# Mutating a nanobody against TonB

The target is the energy transducer TonB from Nitrospira sp.

Target sequence: MSPSSTSPNTPVASSGSQQSANIDYRWLTTLMAKWIEGLDKRYPPALRAEGIEGKVTLIALLHEDGSLSNVRIAKGSGNATLDQVALEDVRNGPPVKLDHPLERPQISVKLSISYDLRAAR

Starting nanobody (both chains are numbered sequentially): QVQLQQSGGGLVQAGGSLRLSCAASGRTSSLYYTGWFRQAPGKEREFVGGIDLDSGSTTYADSVRGRFTISRDDAKATVYLQMNSLKPEDTAVYYCATTNFIFDPRNPSGYSIWGQGTQVTVSS

The predicted pose of the binder on its target:
């Protein structure tokens, strides 16, 4: 009985994004889209009353336990209050309930949080 | 929810041009990236190009760079793929896809919402 070969000395300097192109993450894409859609986005009432809308693009690390860490703004909305609310909404969101292993300890993600009057209910 | 409606496409002679449209409806304000993909019969879906909806920055596959151009009309929530100098090997079903989440814009599994597909046929 031959043991399975492993390559622990594979150079880690190679781009991990190219290896992720070979793994089907369609399940995660669907799950994250639902997670973002279901996130409790707390649109500040004062900003809503002033008609101030915004879109905040964030970068975070998704871990295999479903937590998000190192959440930071990649592109702000133009309004510092909306930017801070977006950070808090993502940081305070529930862990992502992963259906499958990530196949890596963490994955860098970009996500968009929008505050607009049409969607505010 | 967001829906994508594709239009354009059809039959064109080699060297010709087509413009594909990808119109988003619904809660489009949260979208941050749109990609174009194509799939020829018996082949895997491949990346054609994409646009970052925040910055306007575009990226193209090597096989189409210099021939294809992605643009957008934010008022109409529509992304366009202008295809010039078409070749028979460009024949495929073209798909647009969009997302409010992504880690690898060249990977089709990074997109949550897909258009219905548009056939492009380039005759020699």
């Amino acid at each position: 009985m031959s043991p399975s070969s492993t390559s622990p000395n594979t150079p880690v300097a190679s781009s991990g994004s190219q290896q992720s192109a070979n793994i089907d993450y369609r399940w995660l894409t669907t799950l994250m889209a639902k997670w973002i859609e279901g996130l409790d986005k707390r649109y500040p009432p004062a900003l809503r009353a002033e008609g101030i809308e915004g879109k905040v693009t964030l970068i975070a690390l998704l871990h295999e336990d479903g937590s998000l860490s190192n959440v930071r703004i990649a592109k702000g909305s133009g309004n510092a209050t909306l930017d801070q609310v977006a950070l808090e909404d993502v940081r305070n969101g529930p862990p992502v309930k992963l259906d499958h292993p990530l196949e890596r300890p963490q994955i860098s993600v970009k996500l968009s949080i929008s505050y607009d009057l049409r969607a505010a209910r | 929810q967001v829906q994508l409606q594709q239009s354009g496409g059809g039959l064109v002679q080699a060297g010709g041009s087509l413009r594909l449209s990808c119109a988003a409806s619904g809660r489009t304000s949260s979208l941050y990236y749109t990609g174009w993909f194509r799939q020829a019969p018996g082949k895997e879906r491949e990346f054609v190009g994409g646009i970052d909806l925040d910055s306007g920055s575009t990226t193209y596959a090597d096989s189409v760079r210099g021939r294809f151009t992605i643009s957008r009309d934010d008022a109409k929530a529509t992304v366009y793929l202008q295809m010039n100098s078409l070749k028979p090997e460009d024949t495929a079903v073209y798909y647009c896809a969009t997302t409010n989440f992504i880690f690898d814009p060249r990977n089709p599994s990074g997109y949550s919402i897909w258009g219905q597909g548009t056939q492009v046929t380039v005759s020699s």

All structures and binding effects described here were computed, and none was measured.

## 1. Y111L

Predicted engagement of the target by the Y111L variant waned sharply relative to the template, the best design so far and at this point the starting nanobody. Y111, in the binder's CDR3, had only grazed T29 on the target's helix, yet with leucine no reliable binding mode emerged. So faint a contact does not explain the loss, though the ring may have supported the loop's shape.

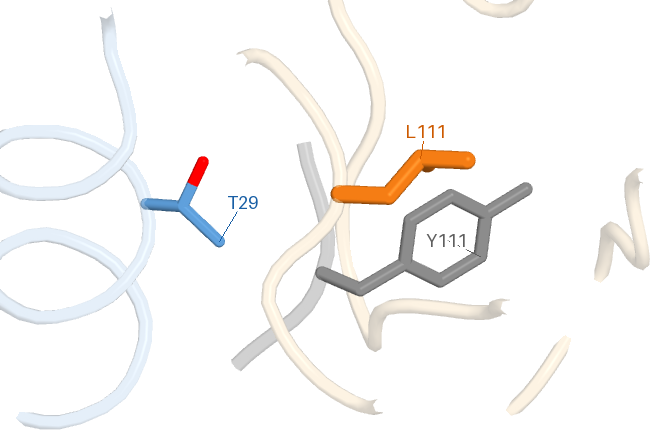
Y111L is shown near target T29, with the old side chain gray, the new one orange and target residues blue. The close-ups each come from a single predicted structure, whose polar contacts are dashed; only those that persist from model to model count as bonds in the text.

## 2. G26V+N107R

With G26V+N107R, the binder likely ranked far below the template. G26 in CDR1 had no lasting target contact, while N107 in CDR3 had hydrogen-bonded to the backbone of target S20. The variant could not be placed with confidence. Valine restricts a backbone that glycine leaves flexible, and arginine is much longer than asparagine, so either could have been responsible.

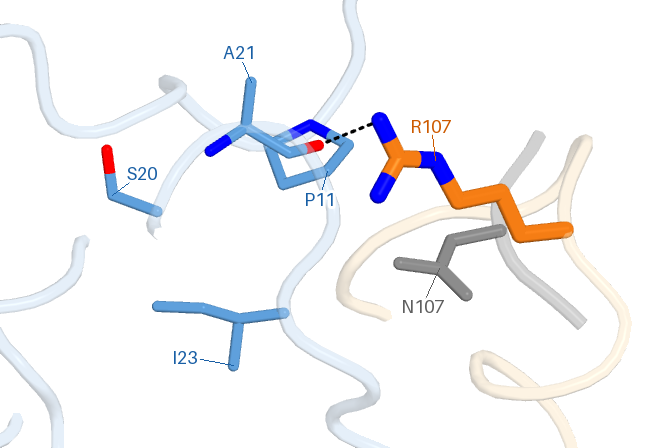
N107R is shown with target P11, S20, A21 and I23.

## 3. F103W

In a word, the prediction for F103W was better. F103 in CDR3 had rested against target Y25, I107 and V109. Tryptophan kept Y25 and I107 but gave up V109, while binder Y32 gained contact with target L111. The broader ring may have covered this hydrophobic patch more effectively. This design became the template.

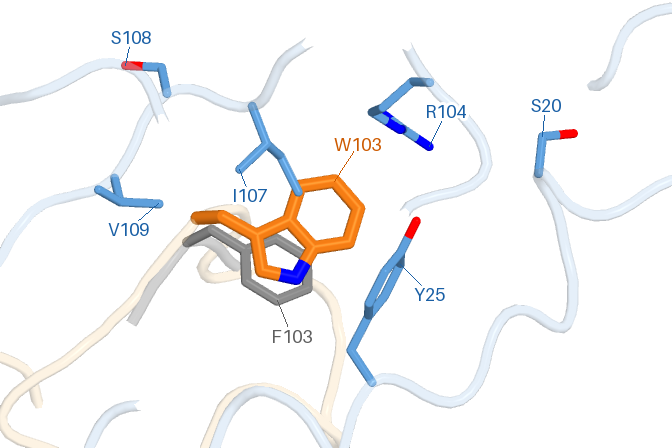
F103W is shown with target S20, Y25, R104, I107, S108 and V109.

## 4. R106K+G110E

Modelled engagement by the R106K+G110E variant fell steeply. In the binder's CDR3, R106 had made no consistent target contact and G110 had just brushed target T29. The variant's position was uncertain. Lysine preserves arginine's charge, whereas glutamate adds both bulk and charge beside the helix, making G110E the likelier cause, although the pair cannot separate them.

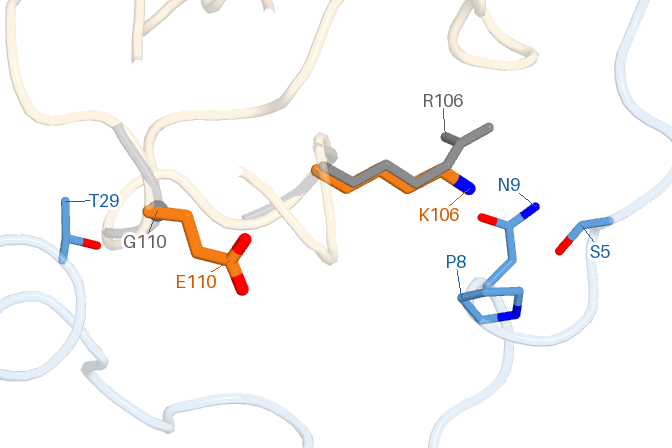
G110E and R106K are overlaid on the template's pose, with target S5, P8, N9 and T29.

## 5. D52R

D52R was expected to put the binder well below the template. D52 in CDR2 had formed a salt bridge with target K110, and with arginine no convincing complex appeared. Reversing the charge probably set a long, positive side chain against that lysine, turning attraction into repulsion.

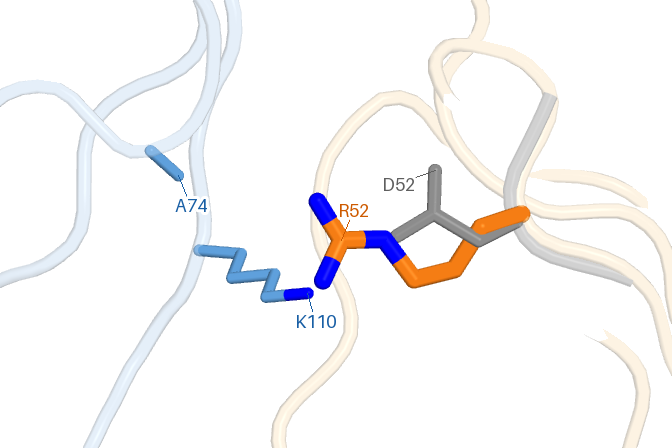
D52R is overlaid on the template's pose, with target A74 and K110.

## 6. S109G

The computed verdict on S109G was much worse. S109 in CDR3 had nestled against target D24, Y25 and R26, hydrogen-bonding to the backbone of Y25 and, through its own backbone, to target T29. The glycine variant found no dependable placement. Losing the small polar side chain plausibly loosened the hold where the target's loop enters its helix.

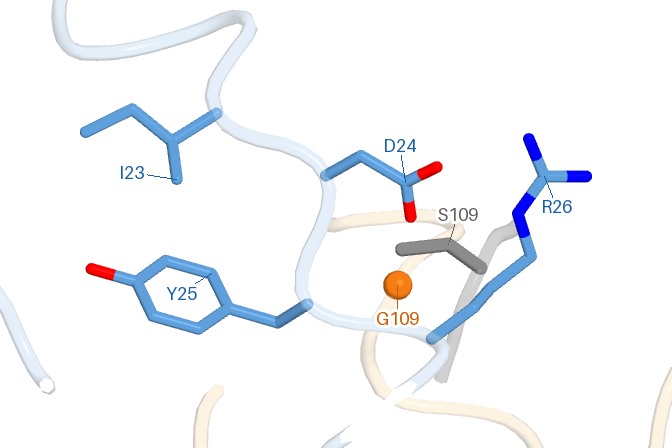
S109G is shown with target I23, D24, Y25 and R26.

## 7. F101Y

Engagement by the F101Y variant was predicted to weaken greatly. F101 in CDR3 had sat between T29 and M32 of the target's helix and V109 of its strand. Tyrosine adds only a hydroxyl, yet it left the binding mode unresolved. This largely nonpolar site may have offered that group neither room nor a hydrogen-bond partner.

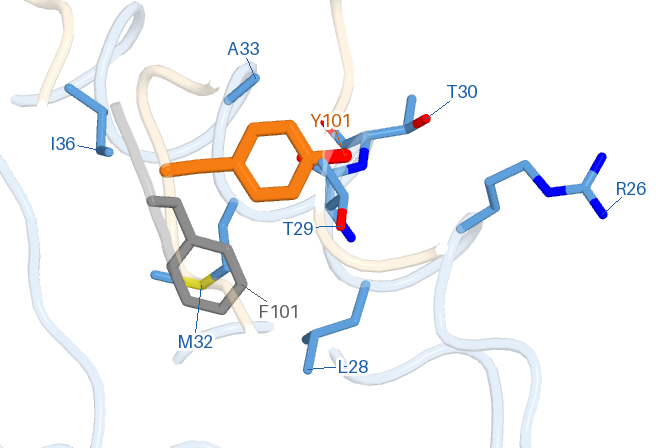
F101Y is overlaid on the template's pose, with target residues including L28, T29, M32, A33 and I36.

## 8. F101M

With F101M, the binder likely fell far behind the template. Methionine replaced the ring that had met target T29, M32 and V109, and no trustworthy arrangement resulted. It is hydrophobic, but slender and flexible. Together with the tyrosine result, this suggested that the site needed both the flat shape and the nonpolar edge of phenylalanine.

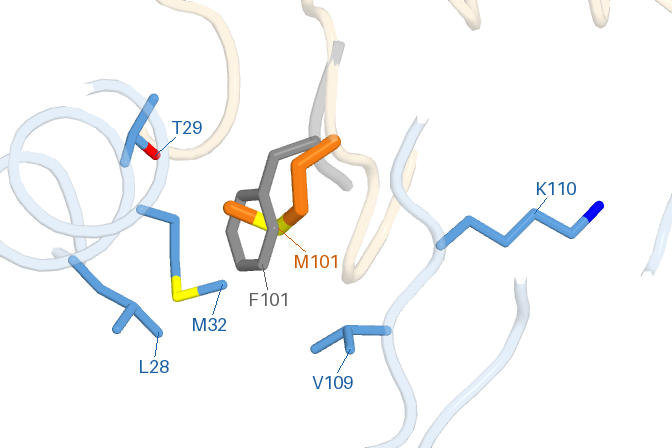
F101M is overlaid on the template's pose, with target L28, T29, M32, V109 and K110.

## 9. S30L

Summed up briefly, S30L was predicted to be far worse. S30 in CDR1 had hydrogen-bonded through its backbone to target S112, and the leucine variant had no well-defined position. Leucine retains the same backbone groups, so the trouble may have been its bulk against a polar stretch of the target's strand.

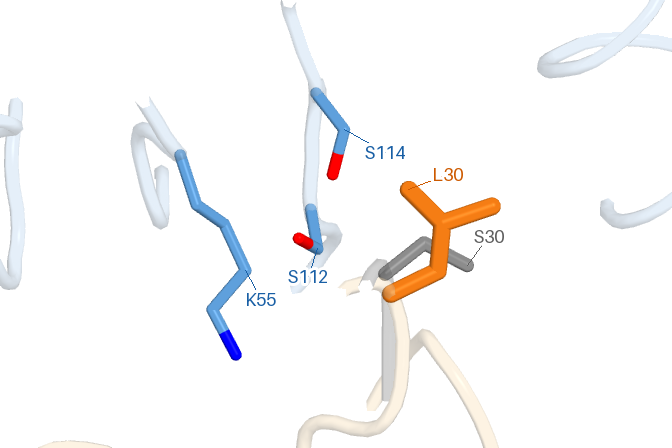
S30L is overlaid on the template's pose, with target K55, S112 and S114.

## 10. S29D

Computed engagement by the S29D variant waned. S29 in CDR1 had made a backbone hydrogen bond to target S114. Aspartate instead lay against target K55, formed a salt bridge with it and hydrogen-bonded to target S112, but the binder adopted a different pose. Attractive local contacts apparently did not make up for leaving the original arrangement.

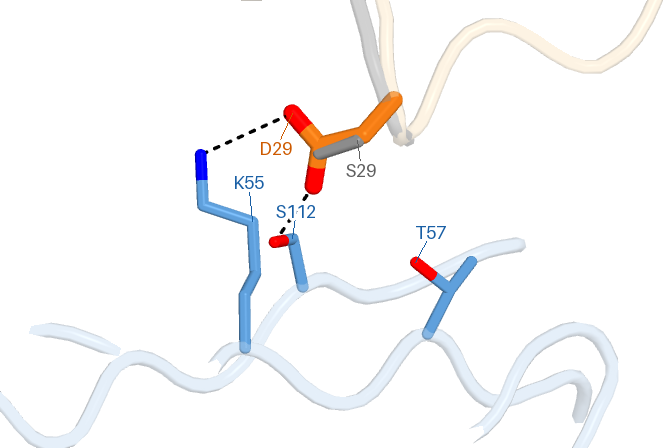
S29D is shown with target K55, T57 and S112, the old binder being overlaid on the new pose.

## 11. D54V+S109D

With D54V+S109D, the binder was expected to rank far beneath the template, and its placement was unreliable. D54 in CDR2 had made a salt bridge with target K55 and hydrogen bonds with target T57 and K75. Valine lacks the acidic group that suited this lysine-flanked spot. Meanwhile, aspartate at binder position 109 would bring negative charge near target D24. Either mutation could have done the damage.

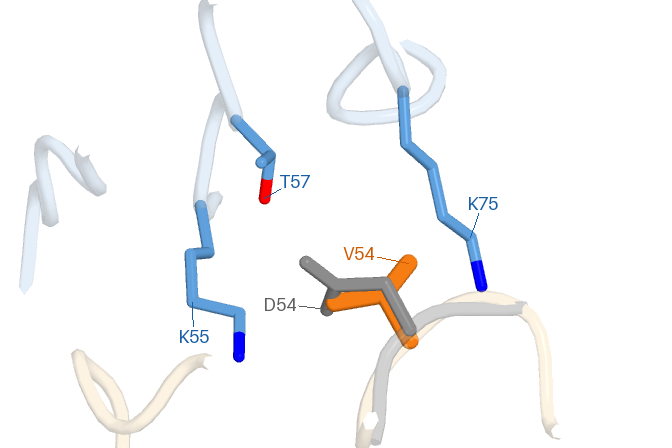
D54V is overlaid on the template's pose, with target K55, T57 and K75.

## 12. I102L

One word covered the prediction for I102L: better. Both residues at this CDR3 position made the same backbone-to-backbone hydrogen bond with target K110, so the differences lay elsewhere. Binder W103 gained contact with target I23 and a hydrogen bond to target T29, and binder S29 gained one to target S114. In exchange, binder Y32 lost its contact with target L111 and its bond to the K110 backbone, and binder D52 lost its salt bridge.

Leucine branches farther from the backbone than isoleucine, which may have let the loop settle differently. This design, carrying F103W+I102L, became the template.

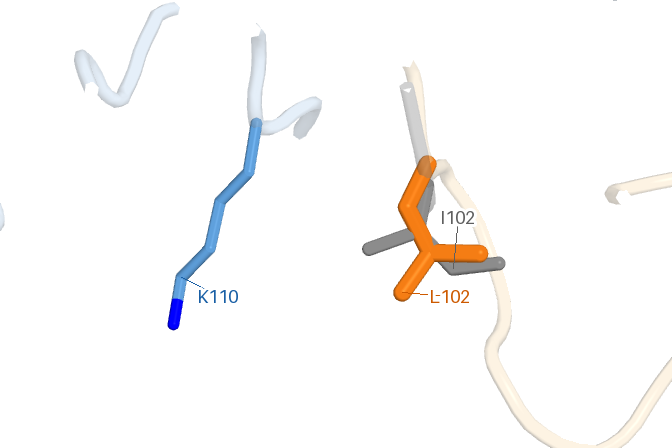
I102L is shown with target K110.

## 13. D54P+N107D

Predicted engagement by the D54P+N107D variant dropped heavily, with no credible binding mode. Proline removed the binder's acidic partner for target K55 and constrained the CDR2 backbone. Binder N107 had been hydrogen-bonding to the backbone of target A21 and I23, and aspartate cannot donate such bonds as asparagine does. Both losses were plausible causes, and neither was tested alone.

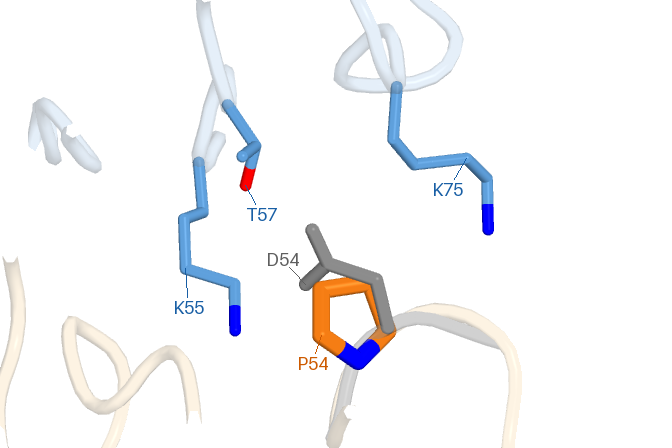
D54P is overlaid on the template's pose, with target K55, T57 and K75.

## 14. G110L

With G110L, the binder likely ranked far below the template. Glycine had only skimmed target T29, whereas leucine reached target Y25, and binder W103 picked up target I107. However, binder F101 lost target T29, W103 lost target I23, and binder Y32 lost target T57. Added bulk seems to have displaced the neighbouring contacts, a reading that also fits the earlier variant containing G110E.

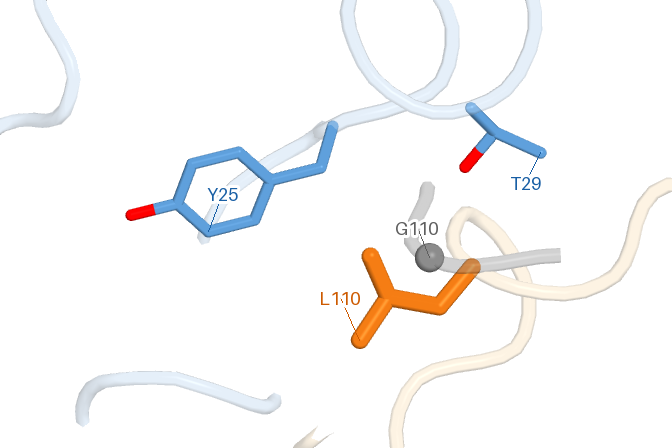
G110L is shown with target Y25 and T29.

## 15. S109G

On the current template, the predicted verdict on S109G was far worse. Glycine kept the backbone hydrogen bond to target T29 but lost serine's bonds to the backbone of target I23 and Y25 and its fit against target D24, Y25 and R26. Binder W103 and N107 also let go of I23. As before, serine appeared to secure this whole target segment.

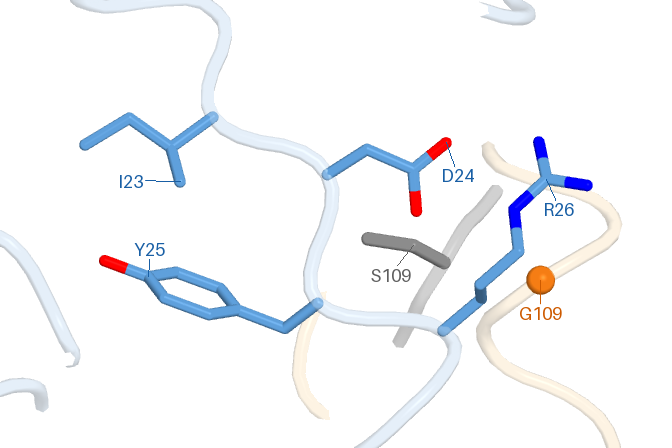
S109G is shown with target I23, D24, Y25 and R26.

## 16. S55D+S112Y

Modelled engagement by the S55D+S112Y variant intensified. Binder position 55, in CDR2, had no persistent target contact as either serine or aspartate. In CDR3, binder S112 had scarcely reached target T29, whereas tyrosine lay against target A33 and hydrogen-bonded to target E37. A ring can cover alanine's small side chain while extending its hydroxyl to an acid, which makes S112Y the more visible explanation, though S55D may also have contributed. Both mutations were kept.

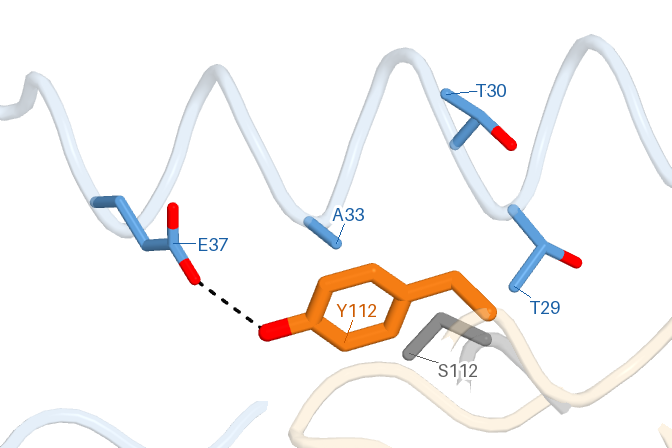
S112Y is shown with target T29, T30, A33 and E37.

## The resulting nanobody

The best design carried S55D+I102L+F103W+S112Y. It was predicted to bind far better than the starting nanobody, with a confidently modelled interface.

Final sequence: QVQLQQSGGGLVQAGGSLRLSCAASGRTSSLYYTGWFRQAPGKEREFVGGIDLDDGSTTYADSVRGRFTISRDDAKATVYLQMNSLKPEDTAVYYCATTNFLWDPRNPSGYYIWGQGTQVTVSS

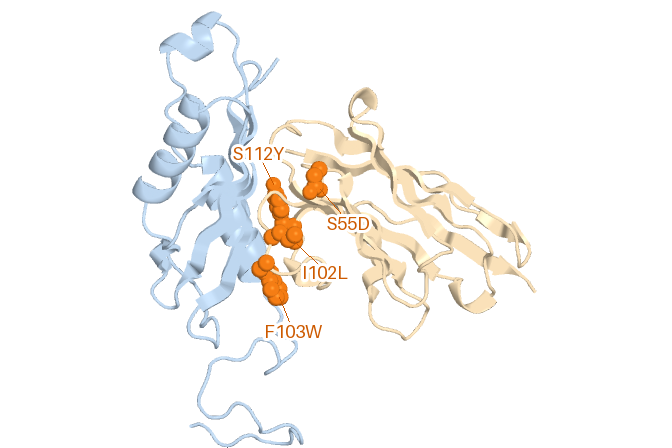
The final complex is shown with the target pale blue, the binder pale orange and the side chains that differ from the start as orange spheres.

## What the predictions favor

The predictions favor a CDR3 that spans the target's helix and strand. Binder N100 and L102 paired backbones with target S112 and K110, and leucine was preferred to isoleucine at 102. Between them, phenylalanine at 101 filled the site lined by target L28, T29, M32, I36 and V109, where neither tyrosine nor methionine substituted. Tryptophan at binder position 103 suited target Y25 and T29. Tyrosine at binder position 112 extended coverage to target A33 and E37, though it was tested only alongside S55D.

Around this core, the predictions favor small residues in the binder: serine at 29, 30 and 109, and glycine at 110. They also support keeping binder Y111, and more tentatively D54 for target K55 and N107 for the target backbone at I23, since those two were changed only in pairs.

The changes to avoid are bulk at binder positions 30 and 110, arginine at 52, loss of the serine at 109, and new contacts that shift the established pose, as aspartate at 29 appeared to do.